Substitutions in a minibinder directed at a DUF4279 domain-containing protein

The target was a DUF4279 domain-containing protein from Microbacteriaceae.

Target sequence: MIQSGRASLTVVSTETDPALISEILGLVPTRVALRGSVRRSGRPLEHNVWTIDVEQSPNADADADETGTQALRDLVTGARPAIGKLSRLPDDCDAKIWWSADSDSTQGGFVLRAELAASIAELGVDVYATVYLEGGESTEAEQ

Starting binder, the first reference: SKKVFLSVRLLETPDGKPSPPVQAVVDVDDGSFDYEIVDNLYEELGGQIEDVEKLIDKLAAEMRALPKGSQKPVFVTVGSQRFEAHLMVVQ

Predicted structure:
């Protein structure tokens, strides 16, 4: 069963100021990073990064997330002001939705409700999803 | 050019639990790698990676070998650290 997850809407750009991205989309990011800034890697970032992060609450009511998609659903709901607006971003901008989920078993099912799928389609952005499973193992890559 | 959806996490942090994953789409051209992936790995993992360059080299080799239209899980060991990754060719 999916027990936890996170989702984000991320826009990367070489030339577009994150403040302009916020203005165009009508959204407030949870984090930004500027091209040329230096973080823990010691290397300057090659792109501006604009992100809204959502995590599934650790104490979330299990009945409230019957589909296993709570983080994705909450992200998409919060991003509704940006419907019809991602295409207005300058051409150097690239937007994606990232979703990851953790299952407590060797299988992790989820239900993509039709209304959620329709909202994602209206946003016009692809969802990149990974589900991590408990107890599954694969042969390790060797040197 | 070939693009791979990479999701990677450190299996065991000091808390005894896996890290949150780092997700990216990587353009796997000869000799090129996105430095932003390196930075995101360091940032998300709190600088806890012993040898990020060796991790990236191993993942890049796996991504180059992965056929178009395919995907696979990969476990990578670098020093004392184990990583769980998923690779999926998306272009």
């Amino acid at each position: 069963m999916i027990q936890s997850g996170r989702a984000s809407l991320t826009v990367v750009s070489t030339e577009t100021d994150p403040a302009l991205i916020s203005e165009i989309l009508g959204l407030v990011p949870t984090r930004v990073a500027l091209r040329g800034s230096v973080r823990r890697s010691g290397r300057p970032l090659e792109h501006n990064v604009w992100t809204i992060d959502v995590e599934q609450s650790p104490n979330a009511d299990a009945d409230a997330d019957e589909t296993g998609t709570q983080a994705l659903r909450d992200l998409v709901t919060g991003a509704r002001p940006a419907i019809g607006k991602l295409s207005r971003l300058p051409d150097d901008c690239d937007a994606k939705i990232w979703w990851s989920a953790d299952s407590d078993s060797t299988q992790g099912g989820f239900v993509l409700r039709a209304e959620l799928a329709a909202s994602i389609a209206e946003l016009g952005v692809d969802v990149y999803a990974t589900v991590y499973l408990e107890g599954g193992e694969s042969t390790e890559a060797e040197q | 050019s070939k693009k791979v959806f990479l999701s990677v996490r450190l299996l065991e942090t000091p808390d005894g639990k896996p890290s949150p994953p780092v997700q990216a789409v990587v353009d796997v051209d000869d000799g090129s790698f996105d430095y932003e992936i390196v930075d995101n790995l360091y940032e998300e993992l709190g600088g806890q990676i012993e040898d990020v360059e060796k991790l990236i080299d191993k993942l890049a080799a796996e991504m180059r070998a992965l056929p178009k239209g395919s995907q696979k899980p990969v476990f990578v060991t670098v020093g004392s650290q184990r990583f769980e990754a998923h690779l999926m060719v998306v272009q």

All structures and binding effects described here were predicted by computation, and none were measured.

(1) V25A+E84S altered two binder strand residues: Val25, which lay against target Lys96, Trp98 and Tyr128, and Glu84, which touched target Tyr132. When introduced, the pair was predicted to impair binding severely. No reliable binding arrangement emerged. Both side chains were shortened, plausibly removing support from the target's aromatic residues.

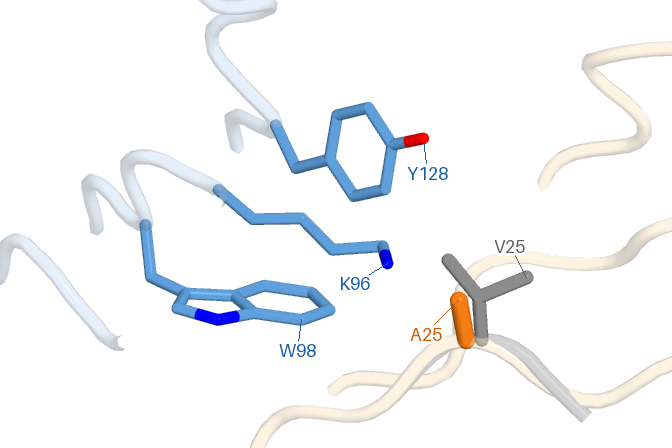
V25A beside target Lys96, Trp98 and Tyr128, with the old side chain gray, the new one orange and target residues blue. The close-ups each come from a single predicted structure, whose polar contacts are dashed; the text goes by what most predictions agree on, which may be fewer bonds.

(2) F5L+Y35R replaced Phe5, which rested on target Trp98, Tyr128 and Ala129 from the binder's first strand, and Tyr35, which met target Arg43 and Glu46 from its first helix. Under these substitutions, predicted binding was much worse. Leu5 no longer reached Ala129, and Arg35 brought a positive charge close to Arg43. Poorer packing, repulsion or both could have been responsible.

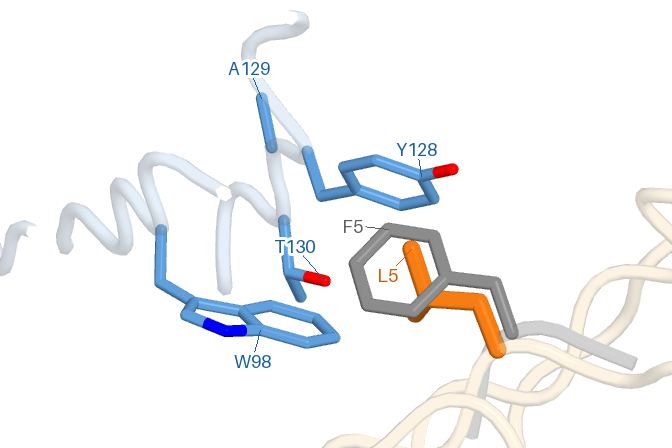
F5L with target Trp98, Tyr128, Ala129 and Thr130.

(3) V8M+G31L changed first-strand Val8, which grazed target Tyr132, and first-helix Gly31, which had no lasting target contact. This mutant was predicted to bind better and became the reference. The Met8 backbone hydrogen-bonded to Tyr132, and binder His86 settled against target Thr130 and Tyr132, while Leu31 made no persistent contact. Methionine may have helped indirectly, by seating the strand better.

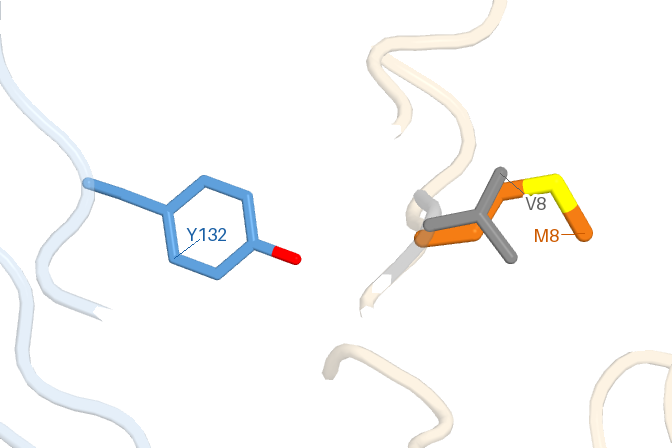
V8M with target Tyr132.

(4) V25L+Y35S exchanged binder Val25, on target Lys96, Trp98 and Tyr128, and Tyr35, now against target Ser41 and Arg43. The calculation indicated essentially unaltered binding, and the reference stood. Leu25 only brushed its three neighbors, and Ser35 still touched Arg43. Neither close packing at 25 nor a ring at 35 appeared essential.

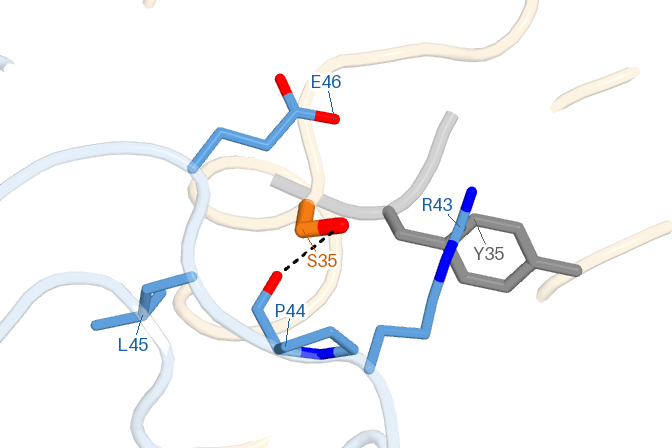
Y35S near target Arg43, Leu45 and Glu46, with the old binder laid onto the new pose.

(5) Q23N+R82E shortened the binder's second-strand Gln23, which touched target Trp98 and hydrogen-bonded to the Trp99 backbone, and reversed the charge of Arg82, which had no regular partner. Predicted affinity stayed about level, so neither was kept. Asn23 retained Trp98 but lost the hydrogen bond. That bond was apparently dispensable, or was offset by a new one between binder His86 and target Thr130.

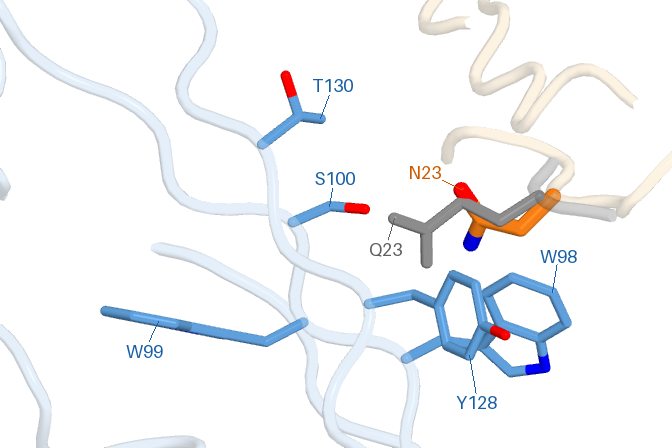
Q23N with target Trp98, Trp99 and Thr130.

(6) S7Y+T77Q enlarged binder Ser7, which touched target Thr130 and hydrogen-bonded to Tyr132 through both backbone and side chain, and replaced Thr77, which made no stable contact. The model suggested a greatly weakened interface. It could not place the binder with confidence. A tyrosine ring probably did not fit the space that serine had occupied, although T77Q was not tested separately.

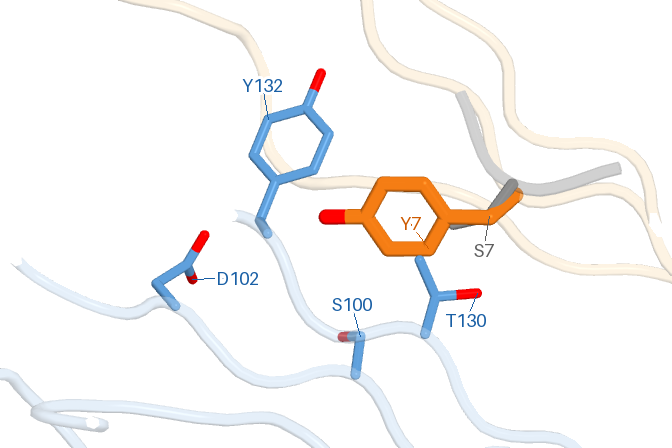
S7Y among target Ser100, Asp102, Thr130 and Tyr132.

(7) E44D+E84P altered the binder's first-helix Glu44, salt-bridged to target Arg6, and fourth-strand Glu84, against target Tyr132. Together they were predicted to impair binding sharply. Neither new residue held a target contact, the binder shifted, and its Ser7 lost its hydrogen bonds to Tyr132. Aspartate may have been too short to reach Arg6, while proline, lacking a backbone NH, may have distorted the strand.

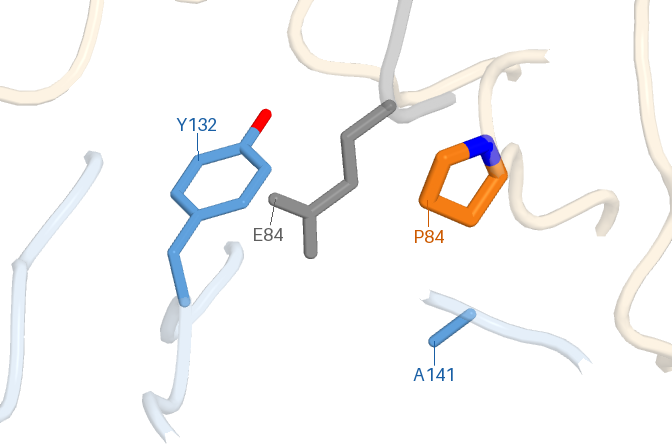
E84P with target Tyr132 and Ala141.

(8) R9Q+H86K replaced binder Arg9, which formed a salt bridge with target Asp102 and lay on Tyr132, and His86, which rested on target Thr130 and Tyr132. With these substitutions, expected binding was far worse. No dependable pose was found. Glutamine could not supply the charge pairing and lysine lacked a flat ring, so either could have mattered.

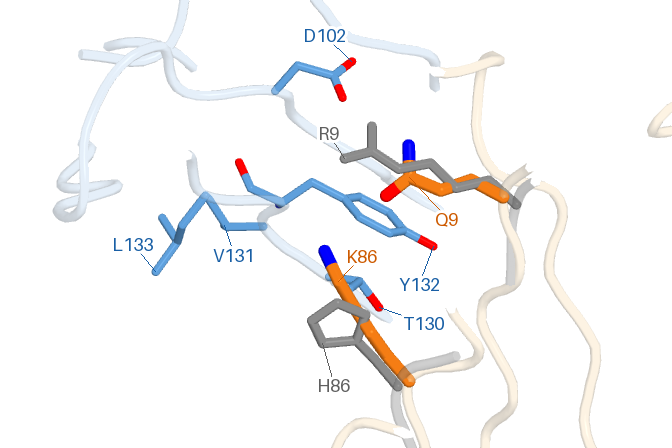
R9Q+H86K near target Asp102, Thr130 and Tyr132, with the mutant laid onto the earlier design's pose.

(9) F5L+R9F changed binder Phe5, on target Trp98, Tyr128 and Ala129, together with Arg9, the partner of target Asp102 and Tyr132. The mutant was predicted to bind much worse and was dropped. Its position on the target was unresolved. A ring at 9 might stack on Tyr132 but could not pair with Asp102, and leucine at 5 had already accompanied a large loss.

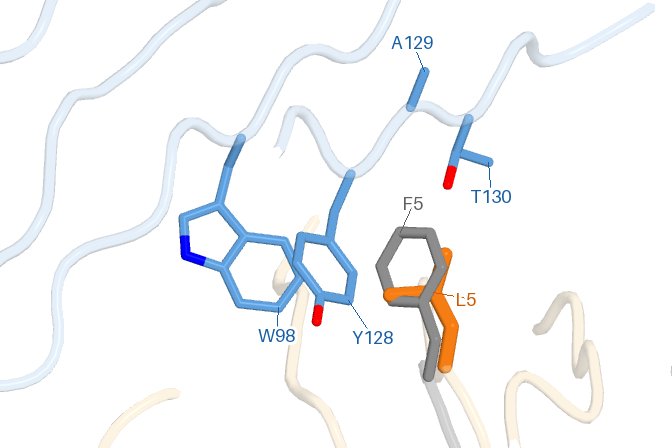
F5L beside target Trp98, Tyr128 and Ala129.

(10) Y42L+R82Y replaced first-helix Tyr42, which lay against target Arg40 and Ser41, and binder Arg82, which had no consistent contact. The computed result was impaired binding. Leu42 kept both neighbors and added a backbone hydrogen bond to Arg40, Tyr82 found no partner, and binder His86 left target Tyr132. Since position 82 had tolerated glutamate, loss of the ring at 42 seemed the likelier cause.

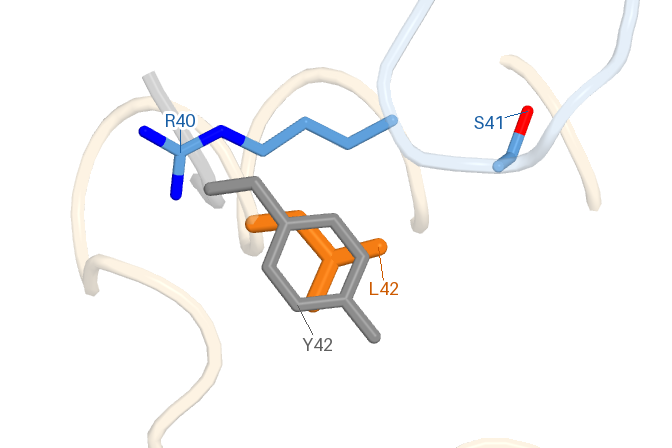
Y42L with target Arg40 and Ser41.

(11) F75Y+H86S altered the binder's third-strand Phe75, against target Ser138, and His86, against target Thr130 and Tyr132. Predicted affinity fell relative to the reference. Tyr75 preserved its contact, whereas Ser86 only skimmed Thr130 and missed Tyr132. The lost histidine packing offered the simpler explanation.

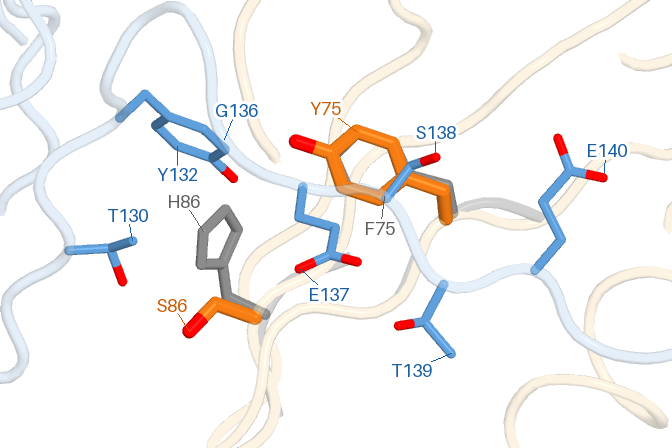
F75Y+H86S with target Thr130, Tyr132 and Ser138.

(12) F5N+R9A again changed binder Phe5, on the target's Trp98 and Tyr128 patch, and Arg9, paired with target Asp102. The model indicated a drastically weaker interface. It yielded no trustworthy complex. Small polar asparagine probably suited the aromatic patch poorly, and alanine offered neither charge nor reach.

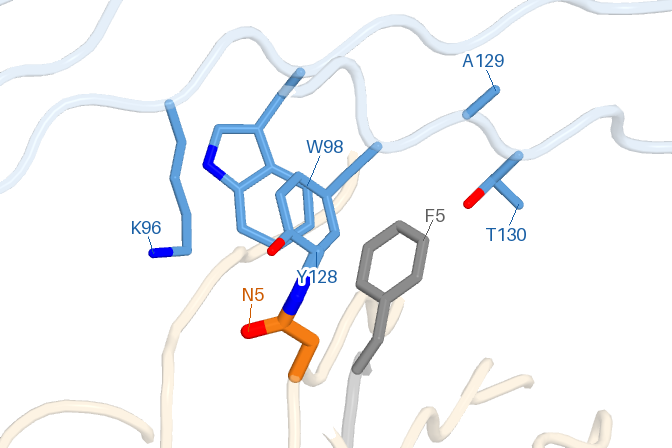
F5N with target Lys96, Trp98, Tyr128 and Ala129.

(13) D39E+E62F lengthened binder Asp39, which formed a salt bridge with target Arg39 and hydrogen bonds to the Arg40 and Ser41 backbone, and replaced second-helix Glu62, which had no lasting contact. The pair had no appreciable effect on predicted binding and was not retained. Glu39 touched Arg40 and kept the Ser41 bond but lost the salt bridge, while Phe62 reached target Ala141. Gains and losses may have cancelled.

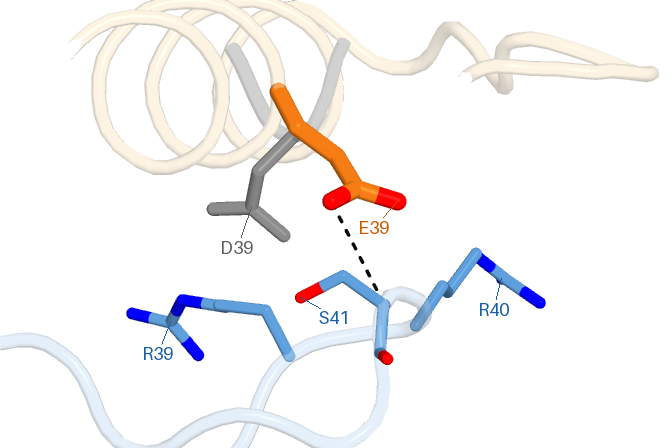
D39E with target Arg39, Arg40 and Ser41.

(14) Y42W+Q48E changed binder Tyr42, on target Arg40 and Ser41, and the nearby loop residue Gln48, which had no regular partner. Under this pair, predicted binding was better, and the mutant became the reference. Trp42 kept both contacts, Glu48 formed a salt bridge with Arg40, and binder Glu36 gained target Leu45. A broad ring and a carboxylate both suit arginine, but their contributions were not separated.

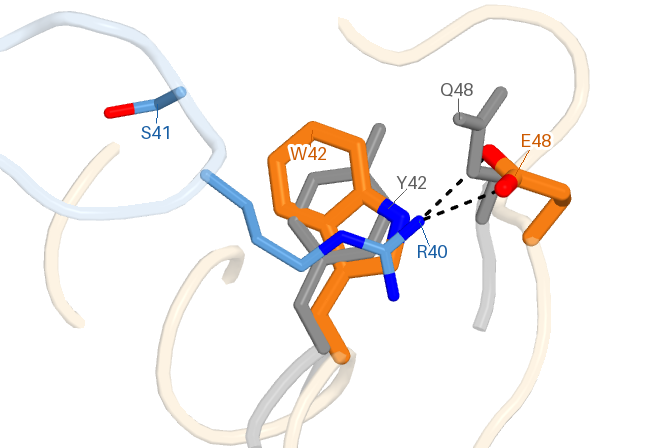
Y42W+Q48E with target Arg40 and Ser41.

(15) M8V+V52L restored valine at binder Met8, whose backbone bonded to target Tyr132, and enlarged second-helix Val52, which had no stable target contact. The mutant was expected to bind far worse and was discarded. Val8 again only grazed Tyr132, Leu52 found no partner, and several first-helix contacts disappeared. This supported a role for Met8, though Leu52 might also have disturbed the binder's fold.

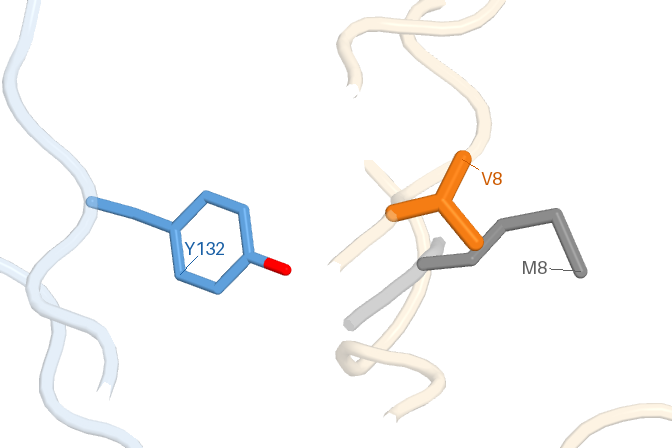
M8V with target Tyr132.

(16) P20Y+E44K replaced binder loop residue Pro20, which brushed target Arg6, and Glu44, salt-bridged to the same arginine. The calculation gave strongly impaired binding. Tyr20 remained marginal, Lys44 held no contact, and the binder shifted, losing its Ser7 bonds to target Tyr132 and its Arg9 bridge to target Asp102. As with E44D, the shift accompanied loss of the Arg6 pairing, suggesting that this helped fix the orientation.

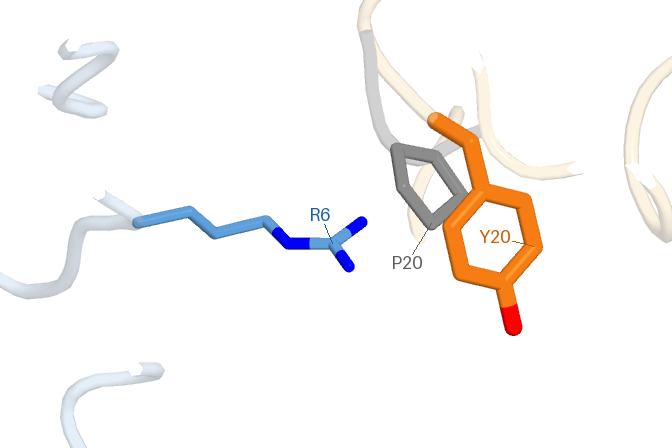
P20Y with target Arg6.

(17) W42D+P73V exchanged binder Trp42, on target Arg40 and Ser41, and third-strand Pro73, which had no persistent contact. Modelled affinity fell. Asp42 touched Arg40 and bonded to it through the backbone, but lost Ser41, and the binder moved; Val73 found no partner. A negative charge at 42 apparently did not replace the ring's surface.

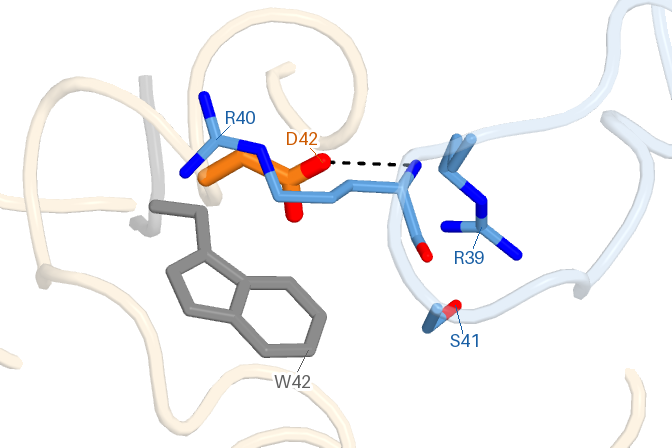
W42D with target Arg39, Arg40 and Ser41.

(18) E36Y+W42D changed two residues of the binder's first helix: Glu36, against target Leu45, and Trp42, against target Arg40 and Ser41. The model suggested a much weaker interface. The binder shifted, with Tyr36 meeting target Trp98 and Asp42 touching only Arg40. The loss exceeded that of the previous mutant, so bulky Tyr36 may have compounded the removal of tryptophan.

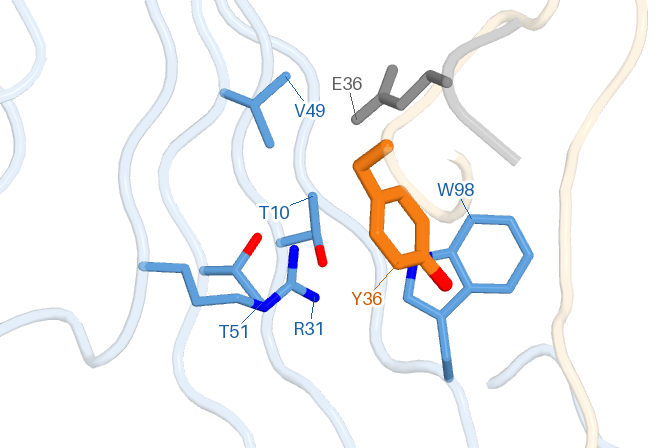
E36Y near target Arg31, Val49 and Trp98, with the old binder laid onto the new pose.

The best design was mutant 14, carrying V8M+G31L+Y42W+Q48E. It was predicted to bind better than the starting binder, with a confidently modelled interface.

Final sequence: SKKVFLSMRLLETPDGKPSPPVQAVVDVDDLSFDYEIVDNLWEELGGEIEDVEKLIDKLAAEMRALPKGSQKPVFVTVGSQRFEAHLMVVQ

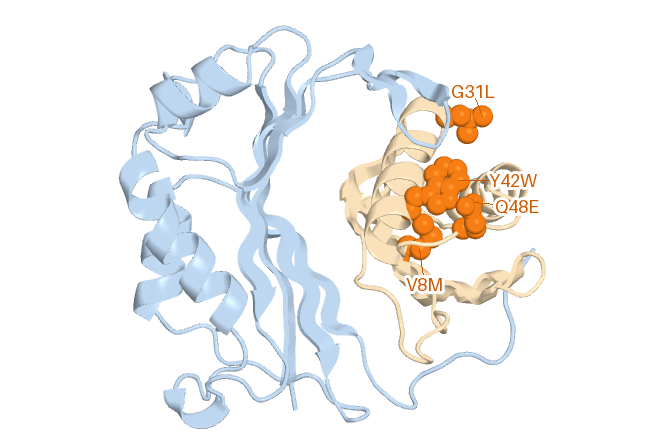
The final complex, with the target pale blue, the binder pale orange and side chains that differ from the start as orange spheres.

Because substitutions came in pairs, preferences at single positions remained inferences. Against the target's strands, the predictions favored an aromatic Phe5 on Trp98 and Tyr128, a small hydrogen-bonding Ser7 and Met8 beside Tyr132, and a positive Arg9 for Asp102. They also favored keeping binder Glu84 and His86 against Tyr132. Around the target's arginines, they favored a large ring at binder position 42 and glutamate at 48 for Arg40, and the full-length Glu44 for Arg6. Binder positions 23, 25, 35, 39 and 82 each tolerated a change without gain.

The predictions argued against bulk at binder positions 7 and 36, loss of the rings at 5, 42 and 86, loss of the charge at 9, serine or proline at 84, a shortened or reversed charge at 44, and a positive side chain facing target Arg43.